# Nanobody design against a Flavobacteriaceae class I SAM-dependent methyltransferase

The starting design is a 114-residue nanobody that the model cannot place on the methyltransferase with any certainty, so it has no dependable contacts to build on. All structures and outcomes here are computed predictions, plausible but not checked by measurement.

Target sequence: MKTNWNKHIDELSKQMLPPSATLQWVLNYFEKTEQKADYAIDLGCGSGVDTFAMLSAGLQVLAIDKEISAIKHIKQKIEQTPFKTQLELLDKSFEEVKLPNCKLLNASFSLPFCKPTHFKGFWSEIVSAIKPNGWFSGHFFGKEDGWYPNNEITFLSTAEIRALFSDFEIKVFEEVNKVGKTINNKEKQWHVYHVVAQKKETK

Starting nanobody: QVQLVESGGGLVQAGGSLRLSCAASGSISRFLAMGWYRQAPGKQRELVAAIASRRKTKYADSVKGRFTLSRDNAKNTVYLQMNSLKPEDTAVYYCNVFYFDNYWGQGTQVTVSS

Co-folded model of the target and the binder:
């Protein structure tokens, strides 16, 4: 049984946690500039905190997570909301998923768990899926993270992350390097990059 | 932690009107959705009207054109204006907000007599 992850999902869904600050930055921008409702992807959607924020902002959302328990929790909670019909759920891994074109791709604390051997190809798919002038919001782990080294987790340097965004204008690039708690209530060094970026127009 | 207080229900003749109010204990701008559901005896709770962010209000087909949802952010209050009431509208009406889970008021009875 996947008890720790399932327990973590249950606990998060019972709390009044805010959406990721990177996602909120983009949603606030959409509101201020009166952007039309469009299509978004929530990659590694977990308990659905970010998914629900995107739905409330009027977006059509494809929410993707490999954990079926996460998908079931979101399905249960969305049932009695006015935005149920805006949501599509997909229980696929990064290796399995095909990404449709989107205005926004949100990947909060999910991309580091893409295996390093798959990451470059998958990132290319992400870049291709994001429409010109479309947005990325999300997180990456740096090489001072307490889990480094680990061949199941993708860790990147500052230079490597900036290179990922060569086709983008970076709006937020914040590095956090602090001791904090894991889901198992143990402490480790968290080395996390917070990124918001807009894909350049094709020209 | 979220408190919702409904008012405005009661007994009314068919064809009449009622206005429901729901006051929230916190800023309603933080909620992802808000509106009204209803539950008649022996039936499941069903959506009546709800609004998500600044999008169009969603209404159940059975109440379109008769009910109007509005809100006052300054008063942290949501209103449901119910016109041309029918006996089939008889139910307990619940105020609802959604912020990563659903929160419900205590319910207010609406009874429409022939």
């Amino acid at each position: 049984m996947k008890t720790n992850w399932n327990k973590h999902i249950d606990e998060l869904s019972k709390q009044m946690l805010p959406p990721s600050a990177t996602l909120q930055w983009v949603l606030n921008y959409f509101e201020k500039t009166e952007q039309k409702a469009d299509y978004a992807i929530d990659l590694g959607c977990g308990s659905g905190v970010d998914t629900f924020a995107m739905l409330s902002a009027g977006l059509q959302v494809l929410a993707i997570d490999k954990e079926i328990s996460a998908i079931k929790h979101i399905k249960q909670k969305i049932e009695q909301t006015p935005f149920k019909t805006q949501l599509e759920l997909l229980d696929k891994s990064f290796e399995e998923v095909k990404l449709p074109n989107c205005k926004l791709l949100n990947a909060s604390f999910s991309l580091p768990f893409c295996k390093p051997t798959h990451f470059k190809g998958f990132w290319s798919e992400i870049v291709s899926a994001i429409k010109p002038n479309g947005w990325f919001s999300g997180h990456f782990f740096g090489k001072e993270d307490g889990w480094y080294p680990n061949n199941e987790i993708t860790f990147l340097s500052t230079a490597e992350i900036r290179a990922l965004f060569s086709d983008f204008e970076i709006k937020v690039f914040e590095e956090v390097n602090k001791v904090g708690k894991t889901i198992n209530n143990k402490e480790k060094q968290w080395h996390v990059y917070h990124v918001v970026a807009q894909k350049k127009e094709t020209k | 932690q979220v408190q919702l207080v409904e008012s405005g229900g009661g007994l009314v003749q068919a064809g009449g009107s009622l206005r429901l109010s729901c006051a929230a204990s916190g800023s309603i701008s933080r909620f992802l959705a808000m509106g009204w559901y209803r539950q008649a005896p022996g039936k499941q709770r069903e959506l009546v009207a709800a609004i998500a962010s600044r999008r169009k209000t969603k209404y159940a087909d059975s109440v379109k054109g008769r009910f109007t949802l509005s809100r006052d952010n300054a008063k942290n209050t949501v209103y449901l204006q119910m016109n041309s009431l029918k006996p089939e509208d008889t139910a307990v009406y619940y105020c609802n907000v959604f912020y990563f889970d659903n929160y419900w008021g205590q319910g207010t009875q609406v009874t429409v007599s022939s």

Numbering runs sequentially along each chain and follows no antibody scheme. Substitutions are always in the nanobody, and each mutant is compared with its parent, the best design up to that point.

## 1. Y99K

In CDR3, Y99 has no assignable partner, and the substitution trades its aromatic ring for a flexible, positively charged chain. The change is predicted to be tolerated, with no real gain, and is not kept. The placement remains uncertain with lysine.

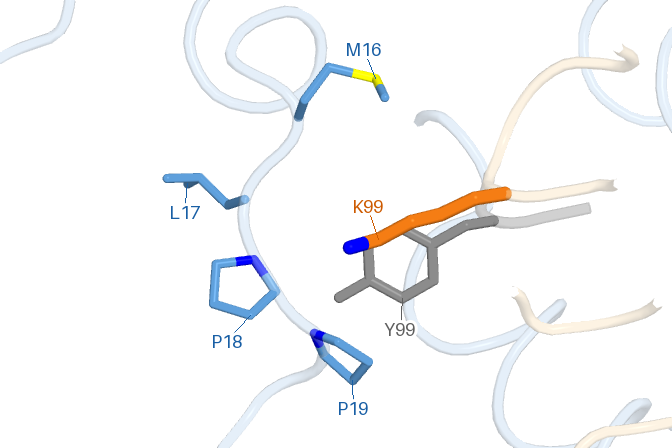
Y99K is shown with the old side chain in gray, the new one in orange, and target M16, L17, P18 and P19 in blue. The close-ups each come from a single predicted structure, whose polar contacts are dashed; the discussion ignores those that don't recur across predictions.

## 2. S53A/D101L

This mutant removes a hydroxyl from CDR2 and replaces an acid in CDR3 with leucine, at positions with no established contacts. It ranks worse than the parent. The complex stays unresolved, and the loss cannot be assigned to either substitution.

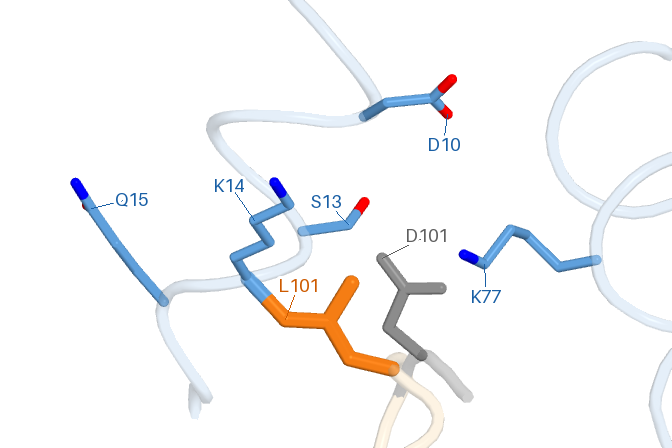
D101L is shown with target D10, S13, K14, Q15 and K77.

## 3. R54N/F98L

CDR2 loses the charge of R54 and CDR3 the ring of F98, neither of which has a known partner. The pair is computed to be unfavorable. Both replacements offer less surface for contact, but no reliable pose emerges to show whether that matters.

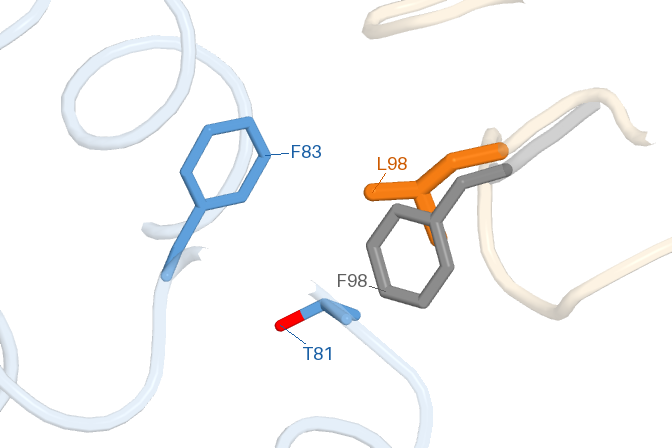
F98L is shown with target T81 and F83, with the old binder laid onto the new pose.

## 4. R54S

Here R54, still without defined contacts, is shortened to serine on its own. The substitution is predicted to be harmless, and the parent stays.

The mutant does take up a definable position. Its S54 lies against target A57 and hydrogen-bonds to the backbone of target S56, partly through its own backbone. A small residue may let CDR2 approach this helix closely, although the ranking does not benefit.

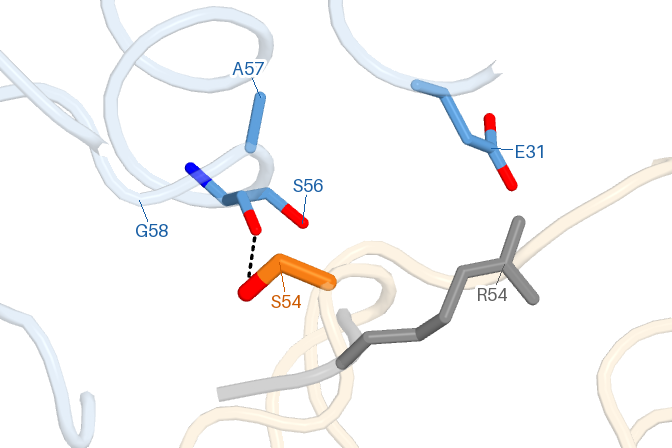
R54S is shown with target E31, S56, A57 and G58.

## 5. N102R

N102, a CDR3 amide with no settled partner, becomes a longer, positively charged arginine. The model finds this unfavorable. The nanobody still lacks a dependable position, so no contact explains the result.

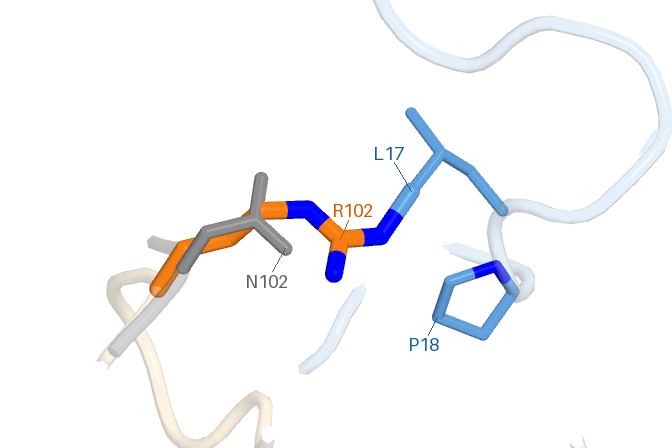
N102R is shown with target L17 and P18, with the old binder laid onto the new pose.

## 6. D101Y

Tyrosine replaces D101, whose surroundings on the target are undefined. This is predicted to be damaging, and the pose stays uncertain. Both mutants that remove this acid rank lower, which suggests that its charge or small size is useful.

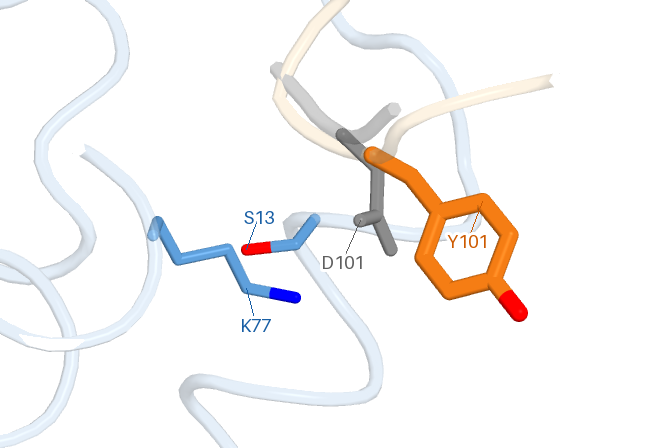
D101Y is shown with target S13 and K77.

## 7. R30Y

In CDR1, R30 has no identifiable contact and is exchanged for a neutral aromatic residue. The mutant ranks below the parent. Its placement is too doubtful to reveal why.

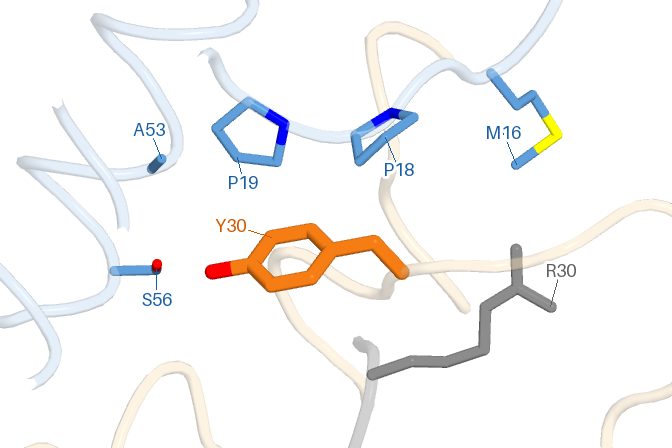
R30Y is shown with target M16, P18, P19, A53 and S56.

## 8. S53Y

Tyrosine keeps a hydroxyl at CDR2 position 53 but carries it on a large ring, where the parent's serine has no established partner. The prediction is that this is harmful. No clear pose appears, though the result suggests that a hydroxyl alone cannot stand in for serine.

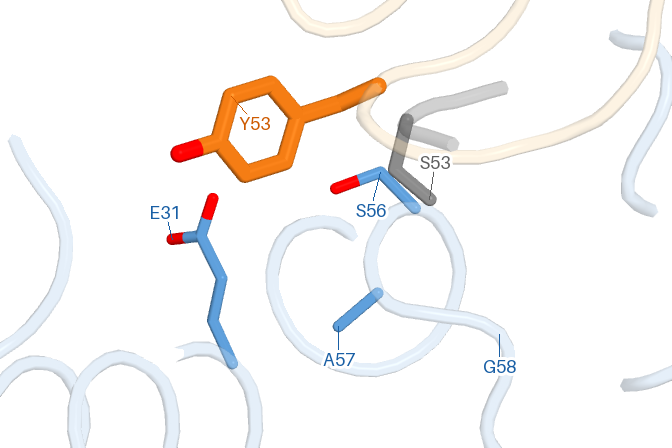
S53Y is shown with target E31, S56, A57 and G58.

## 9. S53L

The same serine, its contacts still unknown, becomes a nonpolar leucine. This mutant also ranks worse and has no reliable placement. Added hydrophobic bulk does not appear to suit this position.

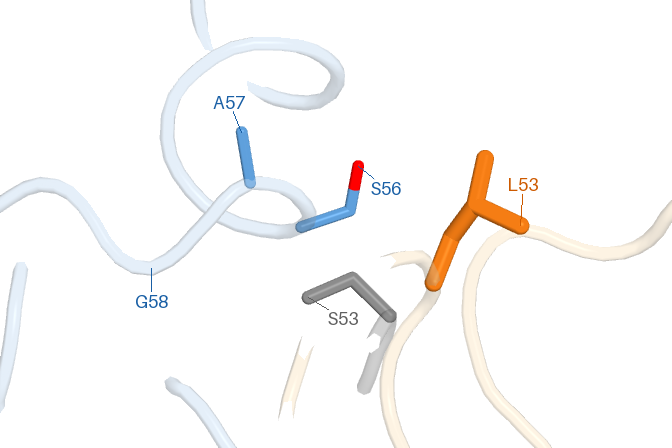
S53L is shown with target S56, A57 and G58.

## 10. R30L

Leucine replaces R30 of CDR1, which has no assigned partner in the parent. The substitution is computed to be unfavorable, and the complex remains ill defined. As tyrosine also fares poorly, arginine's charge or reach may matter here.

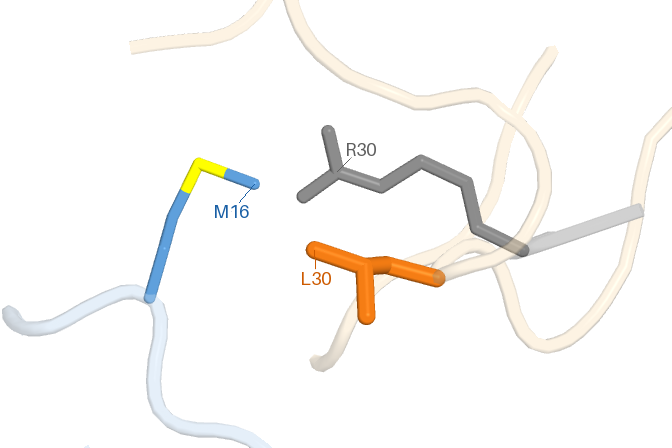
R30L is shown with target M16.

## 11. T57I

T57 in CDR2 has no established contact, and isoleucine keeps its branched shape while dropping the hydroxyl. The change is predicted to be advantageous, and T57I becomes the parent.

The nanobody now has a definable position, with CDR2 near target S56, A57, P82 and F83, and CDR3 near target M16, K77 and Q80. Yet its I57 makes no persistent contact with the target. The benefit is probably indirect, perhaps through the conformation of CDR2.

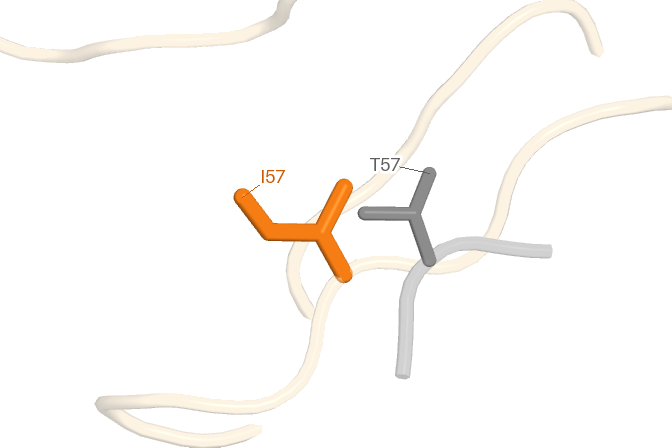
T57I is shown with no target residue close enough to be drawn.

## 12. N102W

The parent's N102 grazes target K77 and Q80, and tryptophan puts a large ring system in its place. The mutant ranks far worse, and the model can no longer place it reliably. Since arginine is also unfavorable, this position beside polar target residues may have little room for a large side chain.

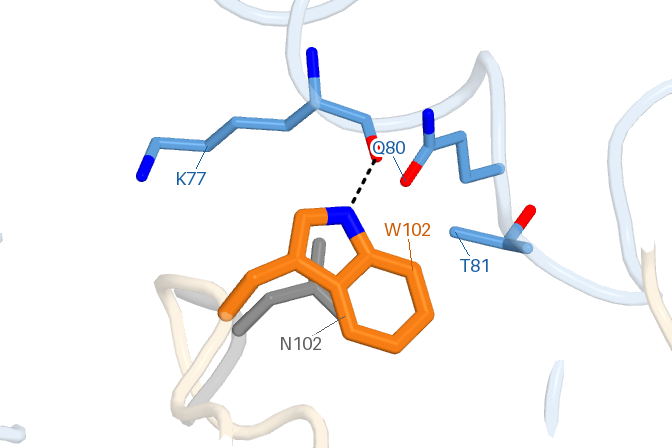
N102W is shown with target K77, Q80 and T81.

## 13. A33F/S53K

A33 in CDR1 rests against target P82 and F83, while S53 in CDR2 only brushes target S56 and A57. Enlarging both is predicted to be tolerated, with essentially no change in rank, so the parent is retained.

The new side chains meet the same target residues as the old ones. The nanobody's R54 gains contact with target L27, but its L32 loses a backbone hydrogen bond to target S56, and its A50 leaves target P82. These shifts may cancel out, and the separate effects of the substitutions are unknown.

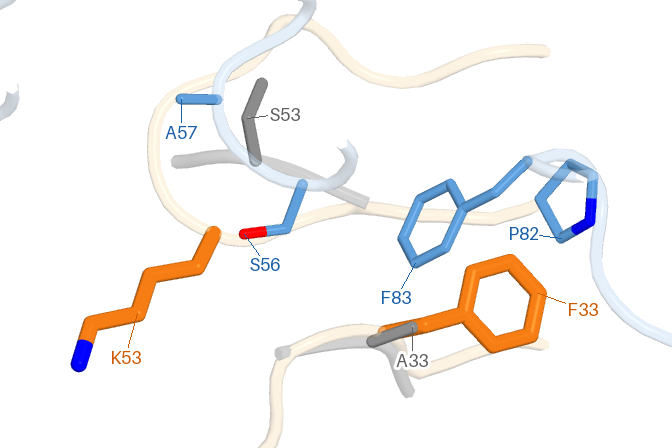
A33F/S53K is shown with target S56, A57, P82 and F83.

## 14. S53T

Threonine adds a methyl group to S53, which lightly contacts target S56 and A57. The substitution is computed to be damaging, and the defined pose is lost. Branching next to the backbone may disturb the loop. Size alone is an unlikely explanation, because the longer lysine is tolerated alongside A33F.

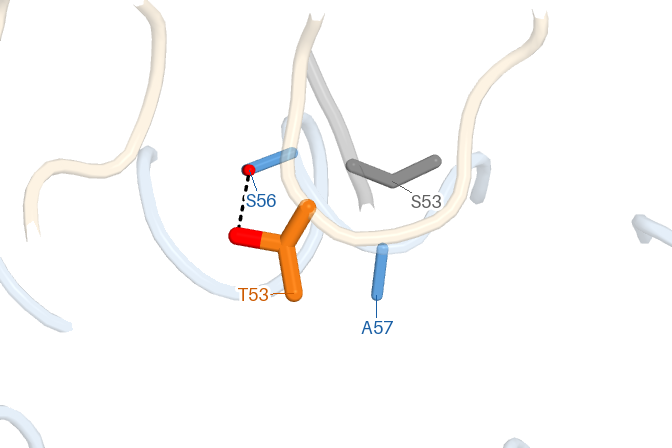
S53T is shown with target S56 and A57.

## 15. A52L

A52 in CDR2 touches target F83, and leucine extends the nonpolar side chain. This mutant ranks far better and takes over as parent.

The leucine reaches target S56 and P82 as well as F83, probably filling space between the helix and the loop that alanine leaves open. Elsewhere, nanobody R30 and N102 gain hydrogen bonds to the backbones of target M16 and Q80, respectively, and nanobody R54 meets target L27. Nanobody A33 loses contact with target F83, and framework W104 with target Q80. The whole interface seems to adjust around the improved packing.

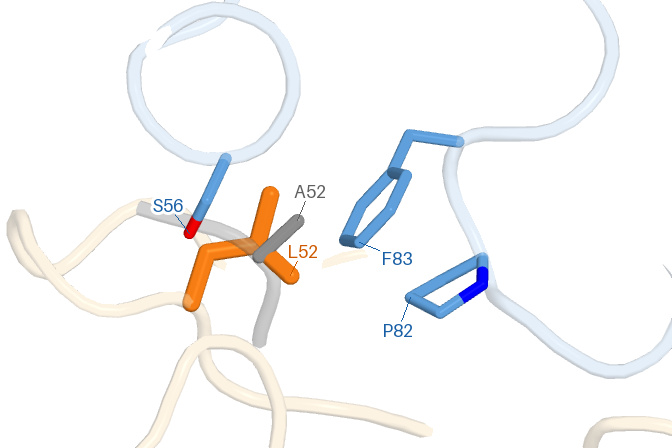
A52L is shown with target S56, P82 and F83.

## 16. R55G

R55 in CDR2 has no lasting contact with the target, and glycine removes its side chain entirely. The substitution is predicted to be helpful and is carried forward.

Glycine makes no steady contact either. In CDR1, I28 loses its contact with target M16, and R30 its hydrogen bond to that residue's backbone. The contacts therefore do not explain the gain, which may come from an easier turn in CDR2 or the removal of an unpaired charge.

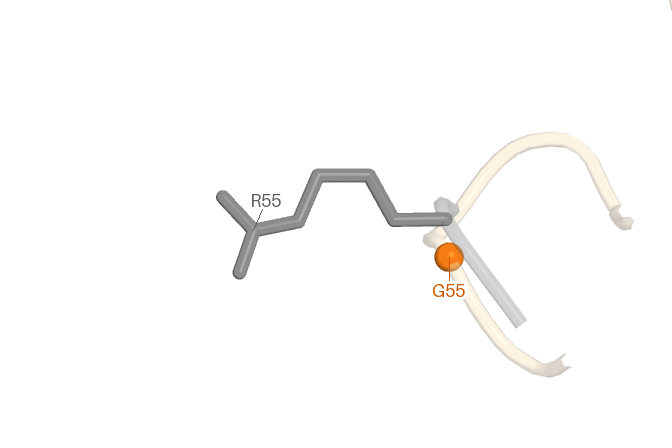
R55G is shown with no target residue close enough to be drawn.

## 17. K56I/K58R

Of these CDR2 lysines, K56 has no steady partner, while K58 lies against target P82 and hydrogen-bonds to its backbone and to target Q86. Together the substitutions are computed to be favorable, and both enter the parent.

The new I56 skims target A57 and G58. The new R58 keeps the P82 contact and the Q86 hydrogen bond but loses the backbone bond, while framework Y37 gains one to the backbone of target T81. A closer fit at the edge of the site is possible, but neither substitution can be credited alone.

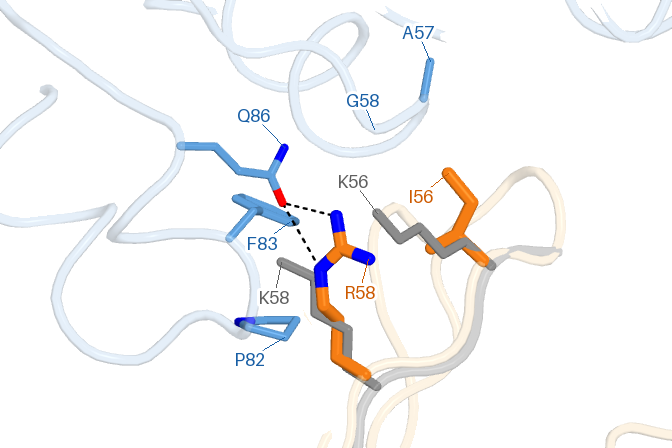
K56I/K58R is shown with target A57, G58, P82, F83 and Q86.

## 18. Y99L

Y99 in CDR3 sits against target M16, and leucine offers a smaller, wholly nonpolar alternative. The mutant ranks better and is kept.

Leucine preserves the M16 contact. Nanobody R30 now rests on target P18, while framework Y37 loses its hydrogen bond to target T81. A compact side chain may fit the methionine more comfortably. The neutral result for lysine comes from a parent with no defined pose, so it says little about this contact.

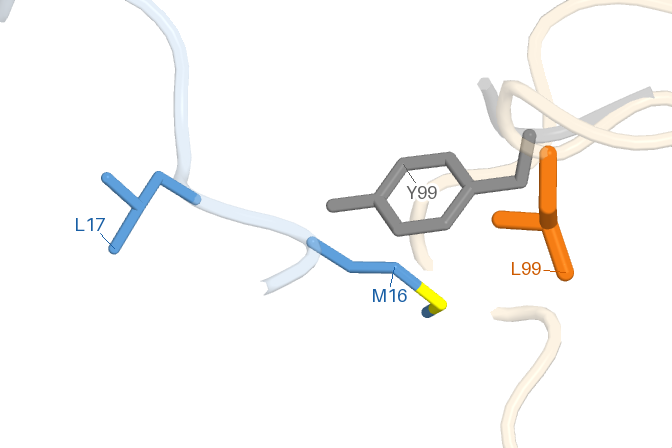
Y99L is shown with target M16 and L17.

## The best design and what the target favors

The best design carries A52L/R55G/K56I/T57I/K58R/Y99L. It ranks far better than the start, and the model places its interface with confidence.

Final nanobody: QVQLVESGGGLVQAGGSLRLSCAASGSISRFLAMGWYRQAPGKQRELVAAILSRGIIRYADSVKGRFTLSRDNAKNTVYLQMNSLKPEDTAVYYCNVFLFDNYWGQGTQVTVSS

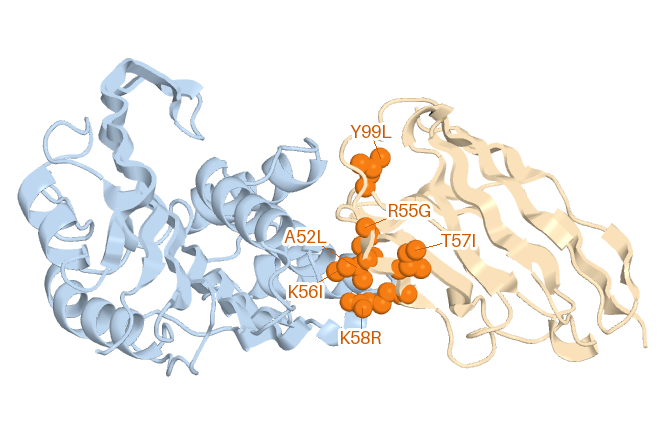
The whole final complex is shown with the target in pale blue, the binder in pale orange, and the side chains that differ from the start as orange spheres.

The predictions favor nonpolar coverage of target F52, P82 and F83. Leucine at nanobody position 52, the substitution with the largest gain, bridges target S56, P82 and F83. Nanobody L32, A33, A50, F98 and framework L47 share in covering this patch, and F100 lies on target V49 and F52. Toward the edge, nanobody L99 meets target M16, and nanobody R30 meets target P18.

Polar groups surround this core in the final model. Nanobody S53 and the backbone of L32 hydrogen-bond to target S56. Nanobody R54 forms a salt bridge with target E31 and a hydrogen bond with target N28, although serine is tolerated at position 54 in the starting design. Target K77 pairs with the acid of nanobody D101 and the backbone of F100. Nanobody R58 bonds to target Q86, and nanobody N102 to the backbone of target Q80.

The predictions also favor G55 and I57 in CDR2, apparently for indirect reasons. They argue against large residues at nanobody position 102 and against tyrosine, leucine or threonine at 53. More tentatively, since the evidence comes from uncertain poses, they discourage replacing R30 or D101 with hydrophobic side chains.